# Changing a nanobody against a Pseudomonas RnfH family protein

The target was an RnfH family protein from Pseudomonas: MAEHLAIEVALALPERQWLLSLELEEGATVAQAVLASGLLDQLTPEQREGYRVGIFGKQVAKPEERTLLEGERVEIYRPLLADPKESRKRRAEKARAKAGL

The starting nanobody, numbered sequentially along its chain: EVQLVESGGGLVQAGGSLRLFCAASGFTFSDAVMAWLRQAPGKRREWVAYISPGGNPLYADSVRDRFTISRDNAKNTVSLQMNSLKPEDTAIYFCAAFDRDPGGNPYRQTVKTHWGQGTQVTVSS

Co-folded model of the target and the binder:
Amino acid sequence: MAEHLAIEVALALPERQWLLSLELEEGATVAQAVLASGLLDQLTPEQREGYRVGIFGKQVAKPEERTLLEGERVEIYRPLLADPKESRKRRAEKARAKAGL
Amino acid sequence: EVQLVESGGGLVQAGGSLRLFCAASGFTFSDAVMAWLRQAPGKRREWVAYISPGGNPLYADSVRDRFTISRDNAKNTVSLQMNSLKPEDTAIYFCAAFDRDPGGNPYRQTVKTHWGQGTQVTVSS
Repeated sequence: MAEHLAIEVALALPERQWLLSLELEEGATVAQAVLASGLLDQLTPEQREGYRVGIFGKQVAKPEERTLLEGERVEIYRPLLADPKESRKRRAEKARAKAGL
Repeated sequence: EVQLVESGGGLVQAGGSLRLFCAASGFTFSDAVMAWLRQAPGKRREWVAYISPGGNPLYADSVRDRFTISRDNAKNTVSLQMNSLKPEDTAIYFCAAFDRDPGGNPYRQTVKTHWGQGTQVTVSS
């Protein structure tokens, strides 16, 4: 019988927050917890490609390799430029620079 | 009682294709995150693909562009289309469900994990 871990996954947006309790198999990774939570559905498609994750305030560089411990909380952070208006502005600036304008 | 029943496994030559199916019952399928994992001999079980309740898929880098996960909430099934198969894809493939409690507070939910028994995929060179 496999042991399992009790962990939490959190997502905080400016006007909303989620905190889910998960029961995962021992050896589960941070990436697995994020995926299992379903909370990426709360992000835009652009945010899903650039989100970051942390554990107790410390960013996790390789979520696919970081195994979880009992009681840890995985925190999903929006990308630095998650604001659609700001993201569009940055892409326009990059496109002009790339094109030599 | 929760049941996840995988099917569609078998022997296929490298470069070939195979489609796996998982039939689910005993929980609210449309609220669950569904996933495929695999375990090769002597290795840890690893994530292959998942699909959210909203239909948003994500893939492990090793299978991106070759595998496609999909779900049919009307039939309570999830499938995995596997193209351009390699000997390294040889494994037992497991269906998993992350069963959320939709009747609870949307900001504080407990998720329970359910596992299928697996289906063997063997890719020969």

All structures and binding effects here were computed, not measured, and would need experiments to confirm them.

1. Y107N changed a tyrosine in the nanobody's CDR3 loop that grazed target Arg16, Gln17, Trp18 and Leu19. The mutant scored level with the starting design, which remained the incumbent. Asn107 made a backbone-to-backbone hydrogen bond with Leu19, and nanobody Trp115 gained a hydrogen bond to target Glu25, without any net benefit.

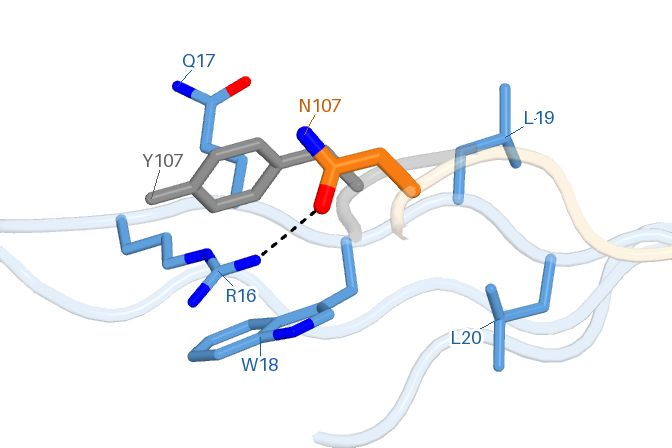
Y107N, with the old side chain in gray, the new one in orange and target residues Arg16 through Leu20 in blue. Only one of the repeated predictions is pictured each time, with dashes for its possible hydrogen bonds; the description keeps to bonds found in a majority of the models.

2. Y107L replaced the same lightly engaged tyrosine with leucine. Predicted binding was about the same, and the incumbent stayed. Leu107 rested against target Trp18 and also formed the backbone bond with Leu19. Such bonds need no particular side chain, which may explain this position's tolerance.

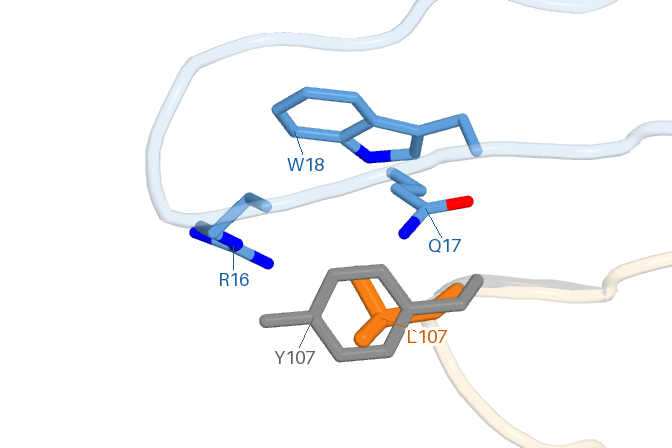
Y107L beside target Arg16, Gln17 and Trp18.

3. Y50R put arginine in place of a CDR2 tyrosine that lay against target Leu35. The calculation disfavored it. Arg50 kept that contact and formed a salt bridge with target Asp41, but nanobody Gly54 lost its backbone hydrogen bond to Asp41, and nanobody Val33 came away from target Ala36. The charge pair probably could not make up for a poorer fit around this nonpolar patch.

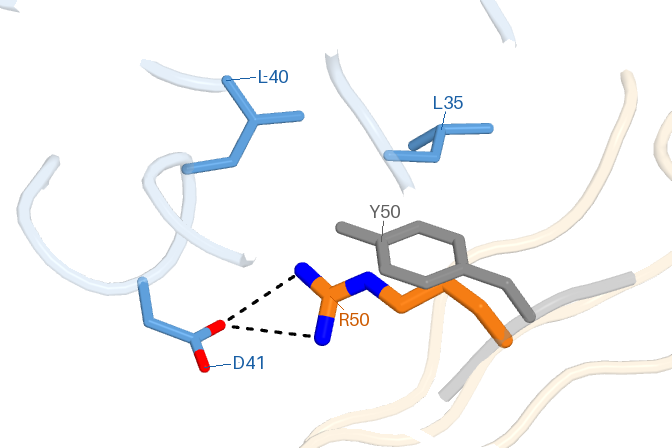
Y50R with target Leu35, Leu40 and Asp41.

4. S52R changed a CDR2 serine that hydrogen-bonded to target Asp41. This mutant was predicted to bind worse than the incumbent. Arg52 only brushed target Leu35, Leu40 and Asp41, forming no salt bridge, and the bonds to Asp41 from both position 52 and nanobody Gly54 disappeared. Arginine was likely too long for a spot that suited a short hydroxyl side chain.

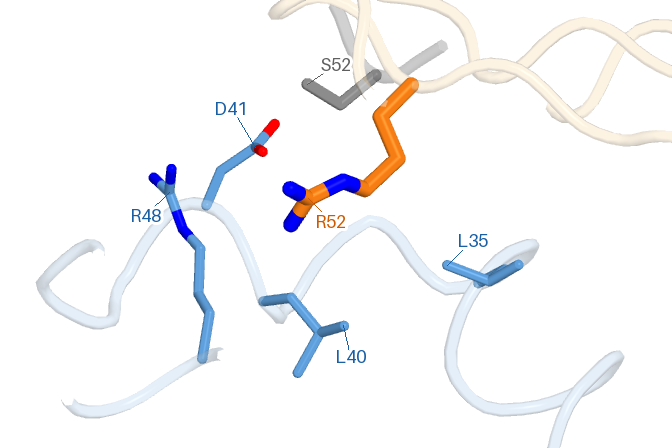
S52R among target Leu35, Leu40, Asp41 and Arg48.

5. P53T exchanged the neighboring proline, in marginal contact with target Asp41, for threonine. The calculation had no real preference, so proline stayed. Thr53 was just as peripheral. Nanobody Val33 and Gly54 lost their respective contacts with target Ala36 and Asp41, suggesting that those losses alone did not explain the two arginine results.

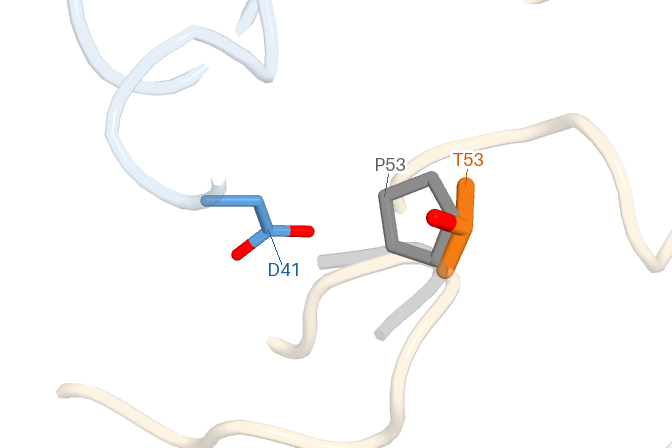
P53T next to target Asp41.

6. V111Y enlarged a CDR3 valine that packed against target Leu22 and shared a backbone hydrogen bond with target Ser21. It scored below the incumbent. Tyr111 kept both interactions and also reached target Leu20, so the contacts did not explain the drop. The ring may have been an awkward fit beside the paired backbones.

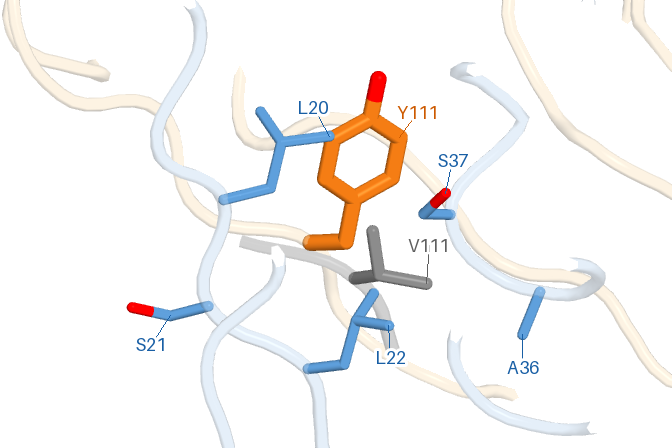
V111Y with target Leu20, Ser21, Leu22, Ala36 and Ser37.

7. N56E introduced an acid at a CDR2 asparagine that hydrogen-bonded to target Asp41. The mutant was expected to bind about as well as the incumbent and was not kept. Glu56 gave up the bond and made only glancing contact with target Arg48, implying that the asparagine's bond was dispensable.

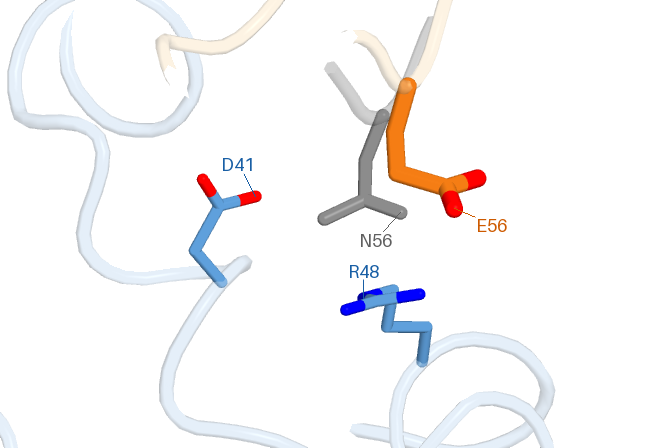
N56E near target Asp41 and Arg48.

8. Y107F and Q109D came together in CDR3. Tyr107 had skimmed target Arg16 through Leu19, while Gln109 lay against target Leu20 and paired with the Ser21 backbone. The mutant roughly tied with the incumbent, which stayed. Phe107 leaned on target Gln17, and Asp109 kept the glutamine's contacts while adding a backbone bond to Leu19. This stretch appeared to depend more on strand pairing than on these side chains.

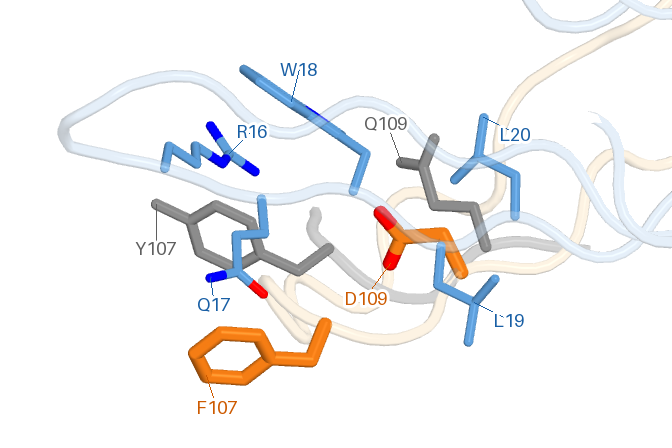
Y107F and Q109D along target Arg16 through Leu20.

9. P106V replaced a CDR3 proline that had no lasting contact with the target. The mutant was predicted to bind better and became the incumbent. Val106 only grazed target Arg16, too little to explain the gain. Removing proline's backbone constraint may have helped the loop settle along the target strand.

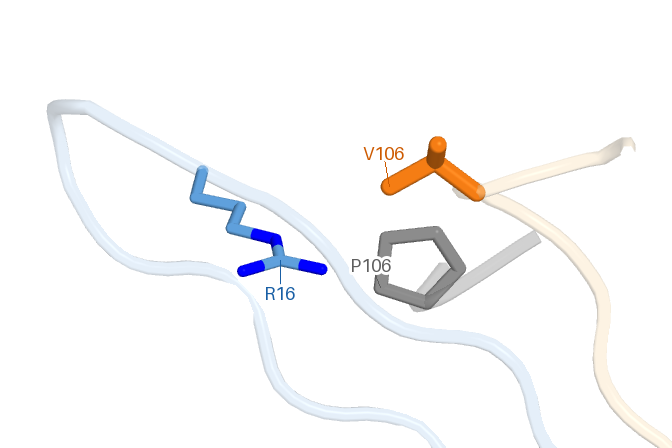
P106V near target Arg16.

10. F98K and T110Y were made in the CDR3 now carrying Val106. Phe98 had packed against target Leu24 and Ala36, and Thr110 had lightly touched target Ser21. Predicted binding hardly moved, and neither change was kept. Lys98 retained Ala36 and hydrogen-bonded to the target's Glu23 backbone, while Tyr110 rested on Ser21. Elsewhere, contacts formed with target Glu25 and Gln32, but nanobody Trp47 left target Leu35 and nanobody Thr113 lost its bond to Glu23. Gains and losses may have canceled.

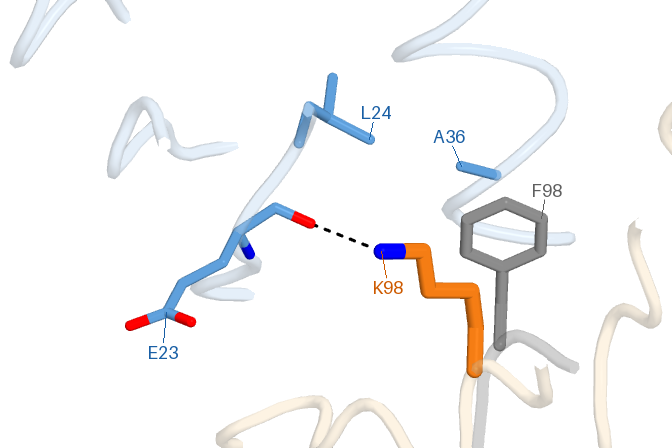
F98K with target Glu23, Leu24 and Ala36.

11. P53G removed the ring of the CDR2 proline at the fringe of target Asp41. The mutant scored on a par with the incumbent and was set aside. Gly53 made similarly faint contact. As with threonine, the result suggested that proline's rigidity mattered little here.

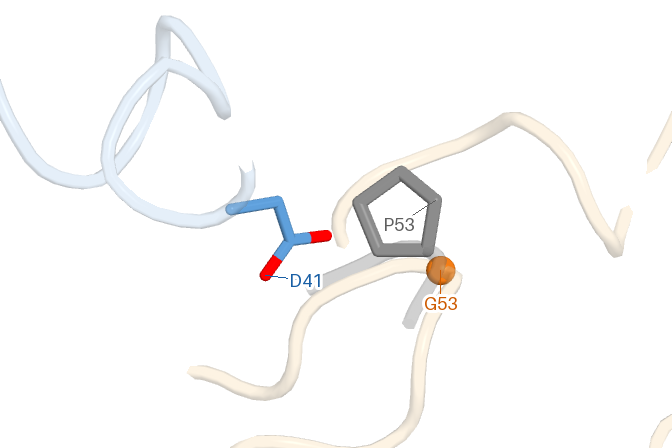
P53G beside target Asp41.

12. F98L and T110N changed the phenylalanine lying on target Leu24 and Ala36 and the threonine skirting target Ser21. This was expected to be a weaker binder. Leu98 held Ala36 but lost Leu24, Asn110 stayed marginal, and nanobody Thr113 again lost its bond to the target's Glu23 backbone. Unlike the lysine and tyrosine pair, these residues added nothing in return, a plausible reason for the drop, though neither change was tested alone.

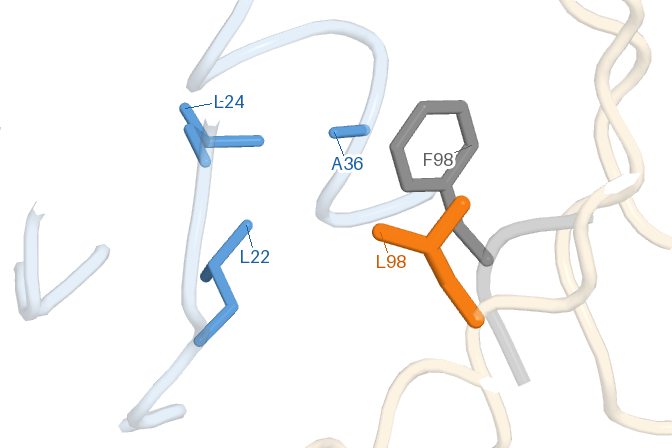
F98L with target Leu22, Leu24 and Ala36.

13. P57I replaced a CDR2 proline that made no consistent target contact. The calculation favored it, and Ile57 joined Val106 in the incumbent. The isoleucine merely brushed target Leu35, but nanobody Trp47 and Tyr50 both gained hydrogen bonds to target Gln32, with Tyr50 also packing against it. Trp47 left Leu35, and nanobody Arg108 lost both a salt bridge to target Glu8 and a like-charge approach to target Arg73. The benefit was probably indirect, through a reseating of nearby residues.

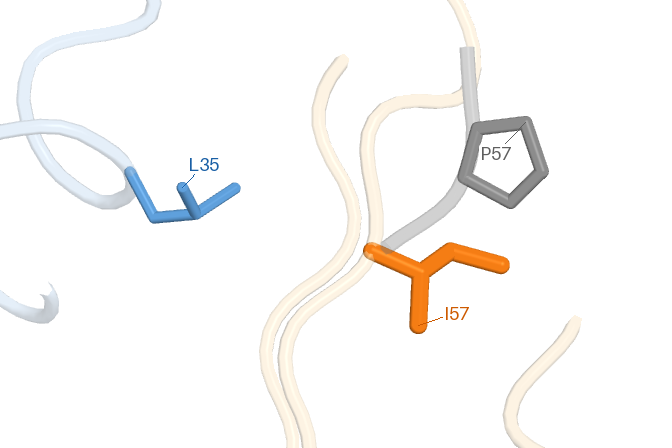
P57I near target Leu35.

14. V111Q placed a polar side chain where CDR3's valine sat against target Leu20 and Leu22 and bonded to the Ser21 backbone. The mutant was predicted to bind worse. Gln111 kept those contacts, reached target Ser37 and hydrogen-bonded to the Ala36 backbone. However, nanobody Trp47 and Tyr50 lost their bonds to target Gln32, as did Thr113 to target Glu23. Together with V111Y, this suggested that larger side chains here disturbed the fit even while adding contacts.

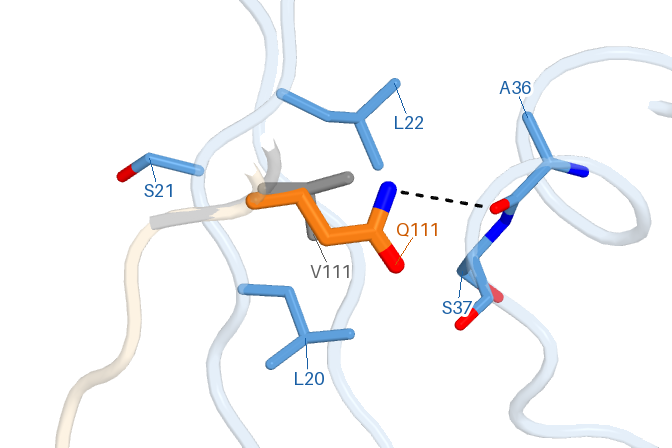
V111Q among target Leu20, Ser21, Leu22, Ala36 and Ser37.

15. S52T and N56I changed two CDR2 residues that hydrogen-bonded to target Asp41, with Asn56 by now bonding to target Arg48 too. The mutant scored above the incumbent, and both changes were carried forward. Thr52 preserved its bond, while Ile56 packed against target Leu40, Asp41 and Arg48. Nanobody Arg100 also met target Gly38, and Arg108 returned to target Glu8 and Arg73, although Thr113 lost its bond to Glu23. Keeping a short hydroxyl while adding nonpolar packing likely helped, but the credit could not be divided between the changes.

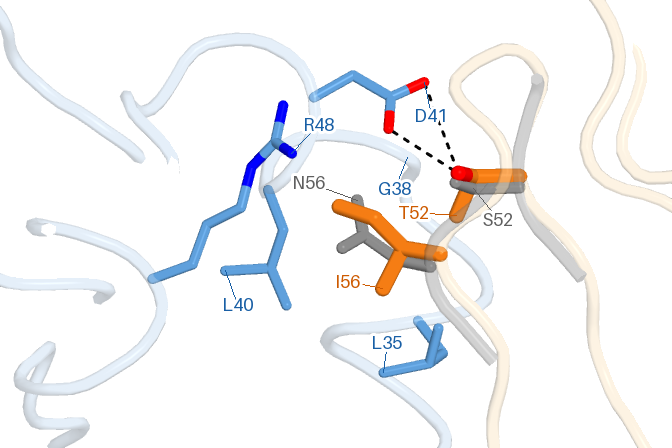
S52T and N56I with target Leu35, Gly38, Leu40, Asp41 and Arg48.

16. Y50T and I56R altered CDR2 again. Tyr50 had hydrogen-bonded to target Gln32 and covered Gln32, Leu35 and Ala36, while Ile56 lay across target Leu40, Asp41 and Arg48. The mutant scored far below the incumbent. Thr50 retained only Leu35. Arg56 still touched Leu40 and Arg48 but brought its positive charge close to the latter's, and nanobody Thr52 lost its bond to Asp41. Lost aromatic packing and charge repulsion may both have contributed.

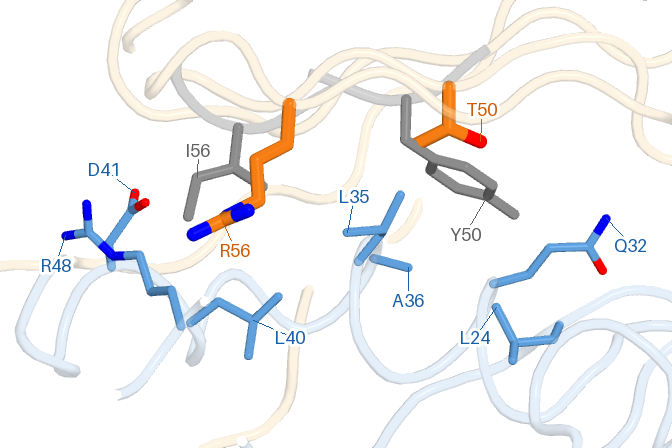
Y50T and I56R with target residues including Gln32, Leu35, Ala36, Leu40, Asp41 and Arg48.

The best design was mutant 15, which carried S52T, N56I, P57I and P106V and was predicted to bind far better than the start, with a confidently modelled interface.

Its sequence: EVQLVESGGGLVQAGGSLRLFCAASGFTFSDAVMAWLRQAPGKRREWVAYITPGGIILYADSVRDRFTISRDNAKNTVSLQMNSLKPEDTAIYFCAAFDRDPGGNVYRQTVKTHWGQGTQVTVSS

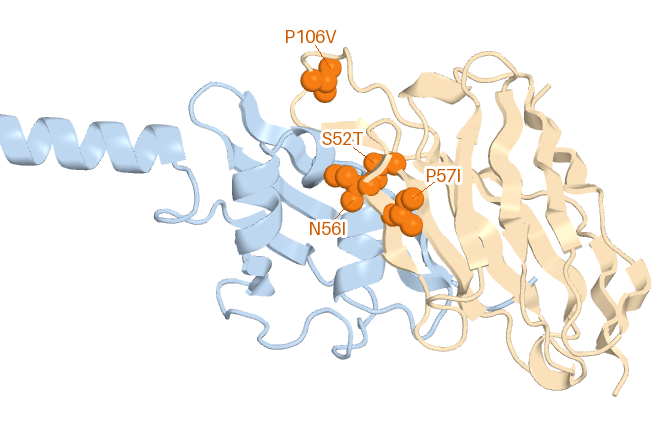
The final complex, with the target in pale blue, the nanobody in pale orange and side chains that differ from the start as orange spheres.

Around the target's Gln32, Leu35, Ala36 and Asp41, the predictions favored tyrosine at nanobody position 50, a short hydroxyl side chain at 52 and, tested alongside Thr52, a nonpolar isoleucine at 56. Nanobody Trp47 and Leu58 added packing there, and Phe98 spanned target Leu24 and Ala36. Along the target strand from Leu19 to Leu22, the models favored backbone pairing through nanobody positions 107, 109 and 111. The first two tolerated other side chains, whereas 111 did best as a compact valine. Branched nonpolar residues were preferred over proline at 57 and 106, despite little direct contact.

The calculations argued against arginine at 50 or 52, even with the target's Asp41 nearby, and against larger side chains at 111. They also disfavored leucine at 98 combined with asparagine at 110 and, most strongly, a small residue at 50 combined with a positive charge at 56 beside target Arg48.